Editing a nanobody against a CheY-like receiver protein

The target is a putative response regulator receiver (CheY-like protein) from Alphaproteobacteria.

Target sequence: MSSQPFARRSILIVEDEYFLADDFAAAFRRLGADVIGPMCDIDEAQVLLRSGQPVDAAVLDINVRTEMIFPVARMLRERNIPFVFTTGYDKASILPEFADVPHWEKPVDVMSVANVLATMVGAR

Starting nanobody, numbered sequentially rather than by an antibody scheme: EVQLVESGGGLVKPGGSLRLSCAASGFTFSVKGLAWFRQAPGKEREFVSAISLINKTYYADSVKGRFTISRDNAKNSLYLQMNSLRAEDTAVYYCAAGTVFGFSMKKPENYQYWGQGTLVTVSS

Backbone model:
Amino acid sequence: MSSQPFARRSILIVEDEYFLADDFAAAFRRLGADVIGPMCDIDEAQVLLRSGQPVDAAVLDINVRTEMIFPVARMLRERNIPFVFTTGYDKASILPEFADVPHWEKPVDVMSVANVLATMVGAR
Amino acid sequence: EVQLVESGGGLVKPGGSLRLSCAASGFTFSVKGLAWFRQAPGKEREFVSAISLINKTYYADSVKGRFTISRDNAKNSLYLQMNSLRAEDTAVYYCAAGTVFGFSMKKPENYQYWGQGTLVTVSS
Repeated sequence: MSSQPFARRSILIVEDEYFLADDFAAAFRRLGADVIGPMCDIDEAQVLLRSGQPVDAAVLDINVRTEMIFPVARMLRERNIPFVFTTGYDKASILPEFADVPHWEKPVDVMSVANVLATMVGAR
Repeated sequence: EVQLVESGGGLVKPGGSLRLSCAASGFTFSVKGLAWFRQAPGKEREFVSAISLINKTYYADSVKGRFTISRDNAKNSLYLQMNSLRAEDTAVYYCAAGTVFGFSMKKPENYQYWGQGTLVTVSS
């Protein structure tokens, strides 16, 4: 049984909080992932996704530099890529179309987030 | 195989200019964050400049206003125009690439691919 649930998997991280972004990247790398990002700009995420870059799962901050992540979330959903949200202390509202998506209010335990995402990637 | 090859280094007098180039083979720059780092003898590798896949640019304070980073995705190339060179700019300059963005672009540990370096010497 591998302790590397993300071996050969590419994980997109969109997060504008510097230390949290680093913590996510380190956690996913320890779990075997090839980390894409962390990104702090939704335009970069959209360009990357349009490029055909393989992405197996994502962790998305709902509010990134005053912009909402939902266009990126729609692109991932259209490609059947599993993702989860984090939300800041402002408790930004999740659109009804994403009500089924797991989410955490900050401060978050990055390993708890990664473990949930691992089950979503494994269920595919 | 992925390779990055720097060129354009040399000896130049203070106040002079040089243009560094970095050519990639084995992968495409268009979805990568790209950077220049430098290392003077006996010192740690330090950040010089970076450019994102959407052409956002970042500069170390010590080079801001004197150096200009650019990329040409069609030629799979990264450039650094260095003007008003000073003795303290003497170093081996390294090209780096990775799926990195934002403040993570300043950290050398976040880059997956590195060139061999090109020496720049600024001396009378």

All the structures and binding effects described here were predicted by computation, and none was measured.

Round 1. Changing I to K at position 54, in the binder's CDR2, made the design rank worse than the start. Neither version could be placed reliably on the target, so contacts cannot explain why a long, positively charged side chain did less well than a branched hydrophobic one. The starting design remained the parent, the base for the next edit.

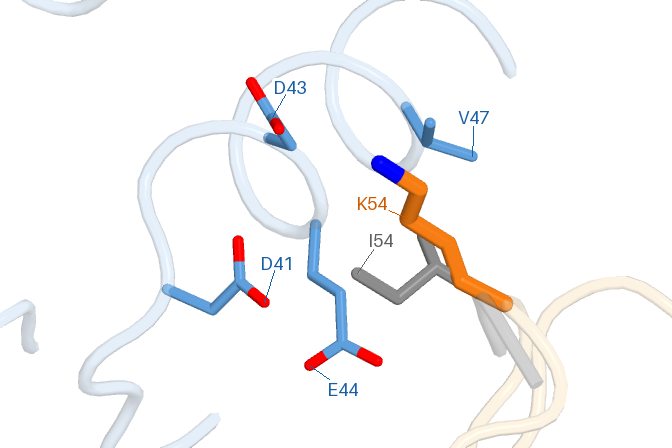
I to K at position 54, with the old side chain in gray, the new one in orange and target residues D41, D43, E44 and V47 in blue. The close-ups each come from a single predicted structure, whose polar contacts are dashed; the description keeps to bonds found in a majority of the models.

Round 2. An edit of T to N at position 99, in CDR3, was favored by the calculation and gave a new parent. The binder now had a credible docked position, with N99 lightly brushing target V35, G37 and Q53. Asparagine lacks threonine's branch next to the backbone and carries its polar group farther out, which may suit this spot beside a target strand.

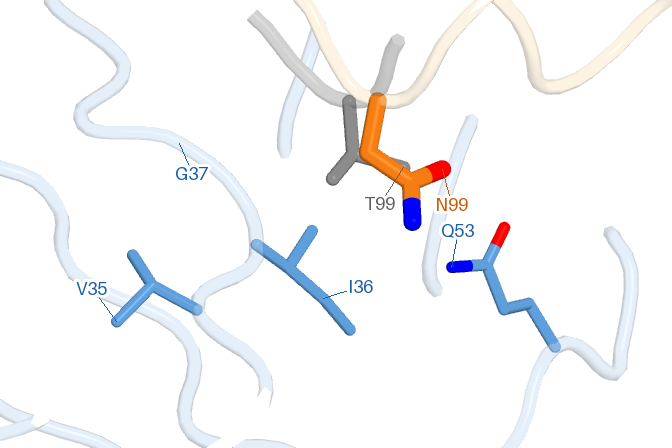
T to N at position 99, shown with target V35, I36, G37 and Q53.

Round 3. With F to N at position 101, in CDR3, the design ranked far worse. The parent's ring had rested against target G37, M39 and E44, whereas the variant had no dependable placement. A small amide probably could not replace that broad nonpolar surface, and F101 stayed.

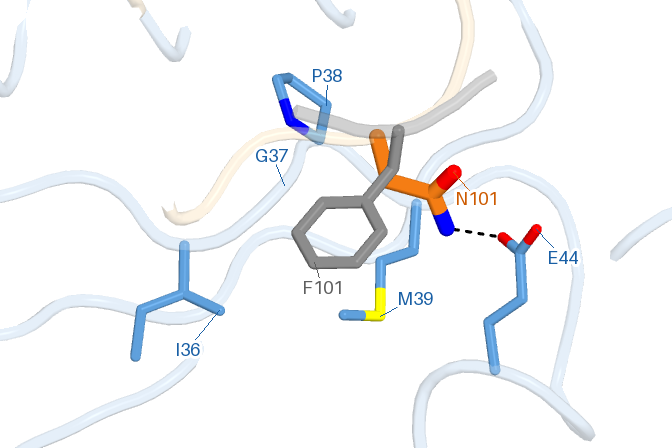
F to N at position 101, with target I36, G37, P38, M39 and E44.

Round 4. Two CDR3 edits, F to Y at position 103 and S to Y at position 104, left the ranking about the same. F103 had packed against target D16, Y18 and C40, and Y103 kept Y18 and C40. Where S104 had made no lasting contact, Y104 lay against target Y18, D22 and P38 and hydrogen-bonded to the backbone and side chain of D22. Binder L53 also reached target L48, and binder K107 gained a hydrogen bond to target Y18. These added contacts brought no clear advantage, so neither edit was kept.

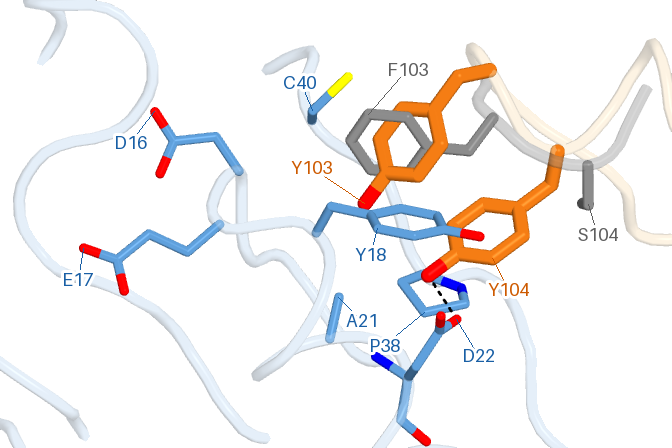
F to Y at position 103 and S to Y at position 104, with target residues including D16, Y18, D22, P38 and C40.

Round 5. The CDR2 edit L to K at position 53 underperformed badly in silico and was dropped. Leucine had leaned on E44 and V47 in a target helix, and with lysine the model found no convincing complex. Although E44 is acidic, a long, charged side chain may be hard to accommodate next to the nonpolar V47.

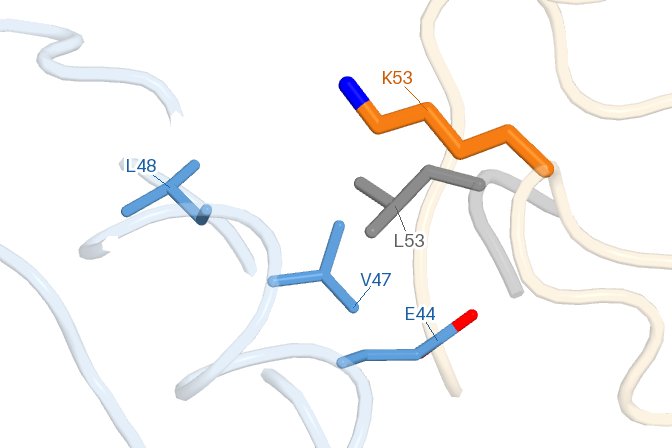
L to K at position 53, beside target E44, V47 and L48.

Round 6. In CDR1, V to T at position 31 ranked better and was carried forward. Valine had only grazed target L48, S51 and Q53, while threonine formed a hydrogen bond to Q53. Binder L53 also picked up packing against target L48. Threonine has nearly the shape of valine, so the likely benefit was a hydroxyl placed near a polar partner with no added bulk.

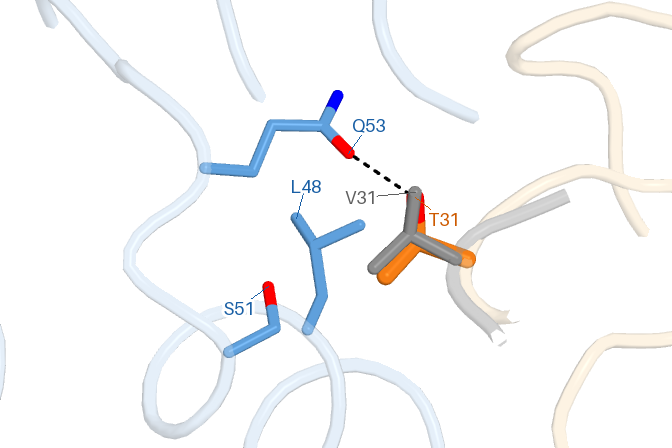
V to T at position 31, with target L48, S51 and Q53.

Round 7. The calculation favored L to N at position 53, and this variant became the parent. Binder N53 still packed against target E44 and V47, gave up L48 and added a hydrogen bond to the backbone of E44. Elsewhere, binder T31, I54 and F101 gained packing with target L48, D41 and E44, respectively. A compact, neutral amide seems to fit this helix in a way lysine did not, offering a hydrogen bond at roughly leucine's length.

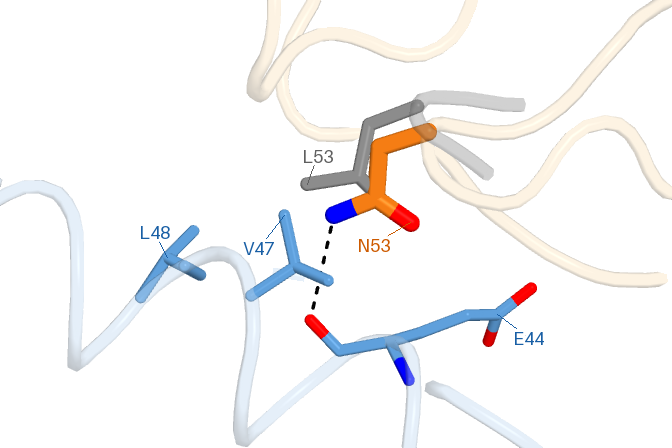
L to N at position 53, shown with target E44, V47 and L48.

Round 8. Pairing T to N at position 31 with S to M at position 104 produced a design that ranked worse. N31 hydrogen-bonded to target S51 and Q53 but lost threonine's packing against L48. M104 lay against target Y18, D22 and P38, where serine had only skimmed P38, and binder K107 gained a hydrogen bond to target Y18. Losing the L48 contact may have mattered, but the effects of the two edits cannot be separated. Both were discarded.

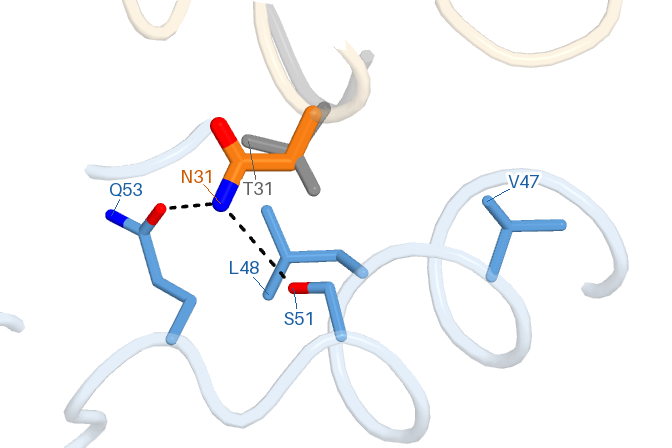
T to N at position 31, with target V47, L48, S51 and Q53.

Round 9. The combination of N to H at position 99 and F to I at position 103 was strongly disfavored by the calculation. In the parent, N99 packed against target I36, made a backbone-to-backbone hydrogen bond with G37 and hydrogen-bonded to Q53. H99 kept only the I36 contact, while I103 touched target Y18 as phenylalanine had. Binder F101 gained packing with target G37, but binder S52 lost its hydrogen bond to target E44, and binder I54 lost contact with target D41. The missing hydrogen bonds are a plausible cause, though the loss of the ring at 103 may have contributed. The parent stood.

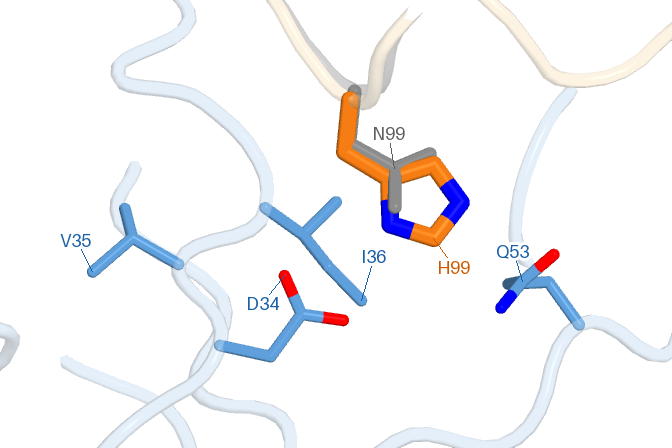
N to H at position 99, with target D34, V35, I36 and Q53.

Round 10. On its own, N to M at position 99 ranked worse and was not kept. Methionine preserved the backbone bond with target G37 and packed against I36, L48 and Q53. However, neither it nor binder T31 now hydrogen-bonded to Q53, and binder I54 came away from target D41. Extra nonpolar contact was apparently a poor trade for the polar bonds to Q53.

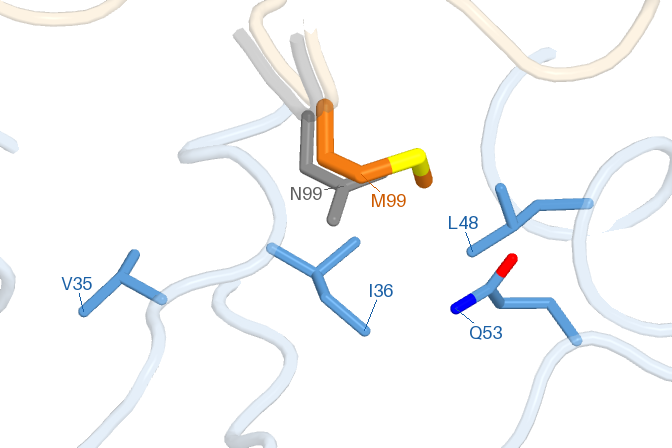
N to M at position 99, alongside target V35, I36, L48 and Q53.

Round 11. Changing S to G at position 52, in CDR2, made little difference to the ranking. Serine had hydrogen-bonded to target E44, and glycine made no consistent contact. That bond therefore seemed to contribute little, as can happen when water is an equally good partner. The parent retained S52.

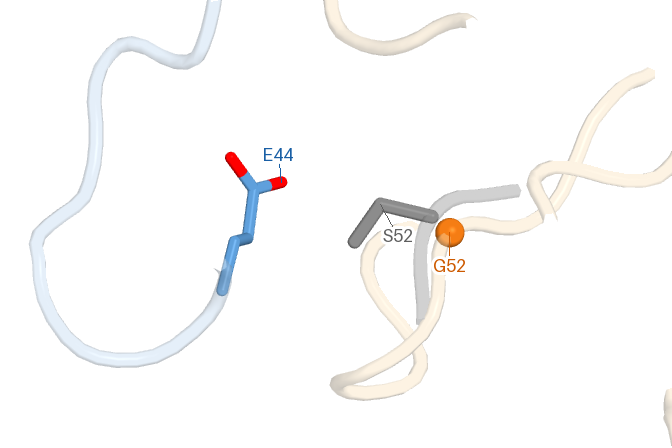
S to G at position 52, with target E44.

Round 12. The variant with I to Y at position 54 underperformed by a wide margin in silico. Isoleucine had fitted against target D41, D43 and E44, and with tyrosine no trustworthy arrangement emerged. The ring may have been too large for the space. Together with lysine's result in round 1, this suggested that compact shape mattered here despite the acidic surroundings, and I54 stayed.

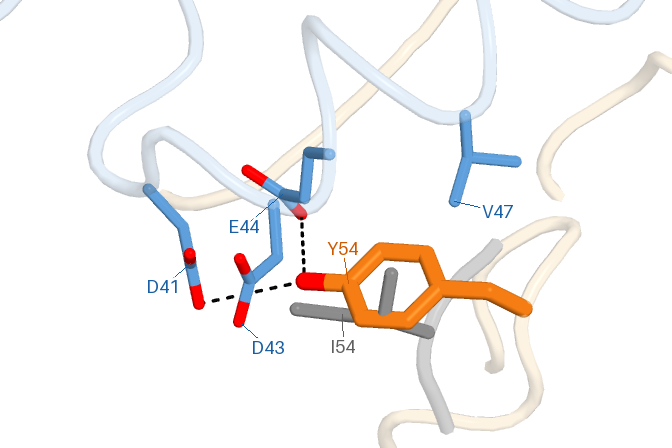
I to Y at position 54, with target D41, D43, E44 and V47.

Round 13. An edit of F to H at position 101 ranked far worse and was rejected. Phenylalanine had packed against target M39 and E44, while the histidine variant could not be docked with confidence. Histidine keeps a flat ring but is smaller and more polar. As with asparagine in round 3, the result pointed to a need for hydrophobic bulk.

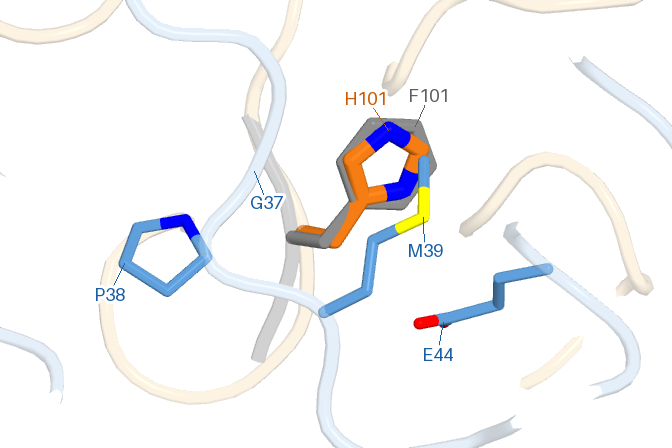
F to H at position 101, beside target G37, P38, M39 and E44.

Round 14. The calculation strongly disfavored N to G at position 99, leaving the parent unchanged. Glycine kept the backbone bond with target G37 but lost the packing against I36 and the hydrogen bond to Q53. CDR2 loosened too: binder S52 lost its bond to target E44, N53 its packing against E44, and I54 its contact with D41. The side chain at 99 may thus help seat the binder beyond its own loop.

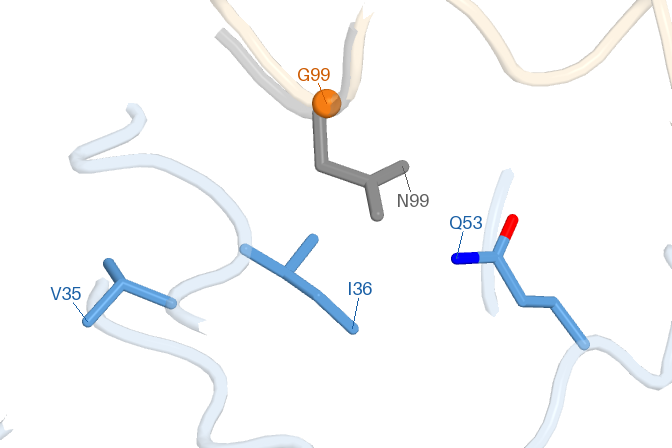
N to G at position 99, with target V35, I36 and Q53.

Round 15. Reverting N to T at position 99 made the design rank far worse. Asparagine's contacts with target I36, G37 and Q53 gave way to an uncertain placement, as in the starting design. The edits adopted at positions 31 and 53 evidently could not compensate for threonine here, and the parent kept N99.

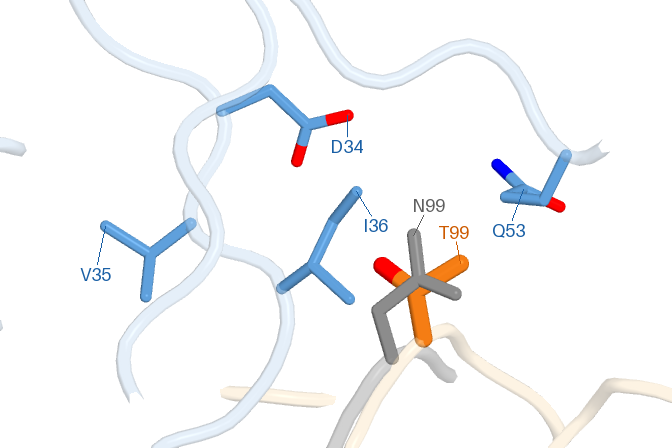
N to T at position 99, shown with target D34, V35, I36 and Q53.

Round 16. Together, S to H at position 30, in CDR1, and N to D at position 99 outperformed the parent in silico, and both were adopted. S30 had made glancing contact with target V47, and H30 only brushed V47 and S51. D99 reproduced asparagine's interactions with target I36, G37 and Q53, in keeping with its similar shape, while adding a negative charge. The contacts changed too little to explain the gain, and neither edit can be credited alone.

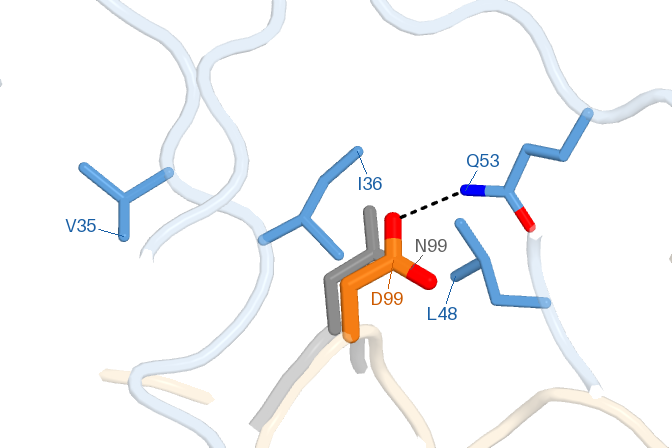
N to D at position 99, with target V35, I36, L48 and Q53.

Round 17. Made alone, F to Y at position 103 ranked about level with the parent. Both rings packed against target Y18, and the added hydroxyl found no hydrogen-bonding partner on the target. The position appeared to accept either aromatic residue, consistent with round 4, and F103 remained.

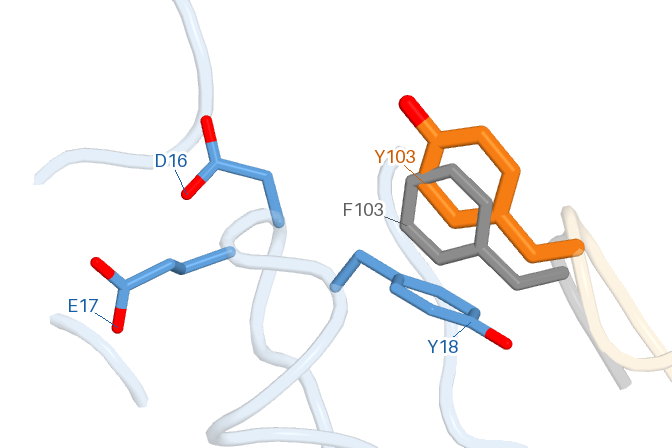
F to Y at position 103, with target D16, E17 and Y18.

Round 18. The edit S to H at position 52 was heavily disfavored by the calculation and was set aside. Serine had hydrogen-bonded to target E44, whereas histidine left no reliable model of the complex. Since glycine had lost that bond at no clear cost, crowding by the larger ring is the likelier explanation.

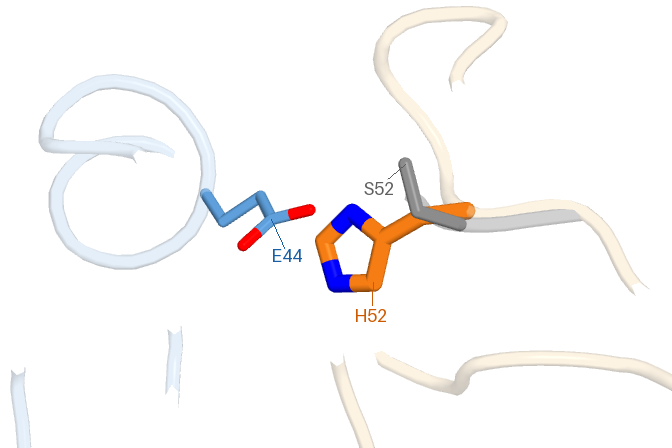
S to H at position 52, with the variant laid onto the parent's pose beside target E44.

The best design was the one from round 16, which ranked far better than the start and had a confidently predicted interface. Its net edits were S to H at position 30, V to T at position 31, L to N at position 53 and T to D at position 99.

Final sequence: EVQLVESGGGLVKPGGSLRLSCAASGFTFHTKGLAWFRQAPGKEREFVSAISNINKTYYADSVKGRFTISRDNAKNSLYLQMNSLRAEDTAVYYCAAGDVFGFSMKKPENYQYWGQGTLVTVSS

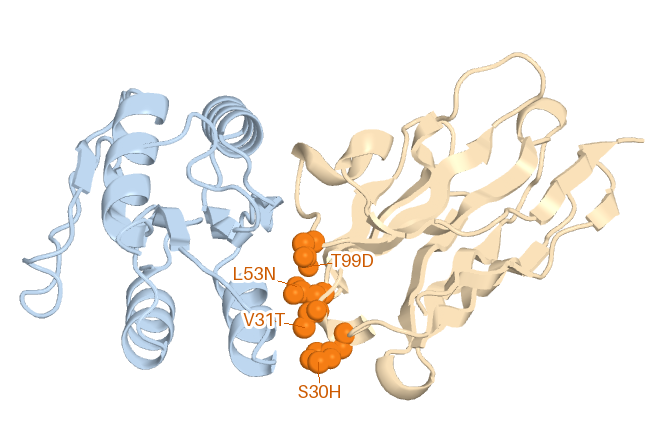
The whole final complex, with the target in pale blue, the binder in pale orange and the side chains that differ from the start as orange spheres.

Against this target, the predictions favored a short polar side chain, N or D, at binder position 99, where it packed against target I36 and hydrogen-bonded to G37 and Q53. T, G and M all did worse there, as did H in a paired edit. Target Q53 also formed hydrogen bonds with binder K32 and T31, and threonine at 31 combined that bond with packing against target L48. H30 arrived together with D99, so its own value remained uncertain.

Around target E44, the calculation preferred a hydrophobic ring at binder position 101 and compact side chains in CDR2: a very small residue at 52, a neutral amide at 53 and isoleucine at 54. Binder position 103 accepted F or Y against target Y18. The final model also showed a salt bridge from binder K107 to target D22, and binder K56 close to the like-charged target R65, though neither lysine was varied.

The predictions argued against the polar replacements N and H at 101, bulky rings at 52 or 54, and lysine at 53 or 54, however inviting the acidic surface looked. Larger residues at 104, tried only in paired edits, added contacts without improving the ranking. Overall, the calculation favored side chains of the right size with well-placed hydrogen bonds over those that simply touched more of the target.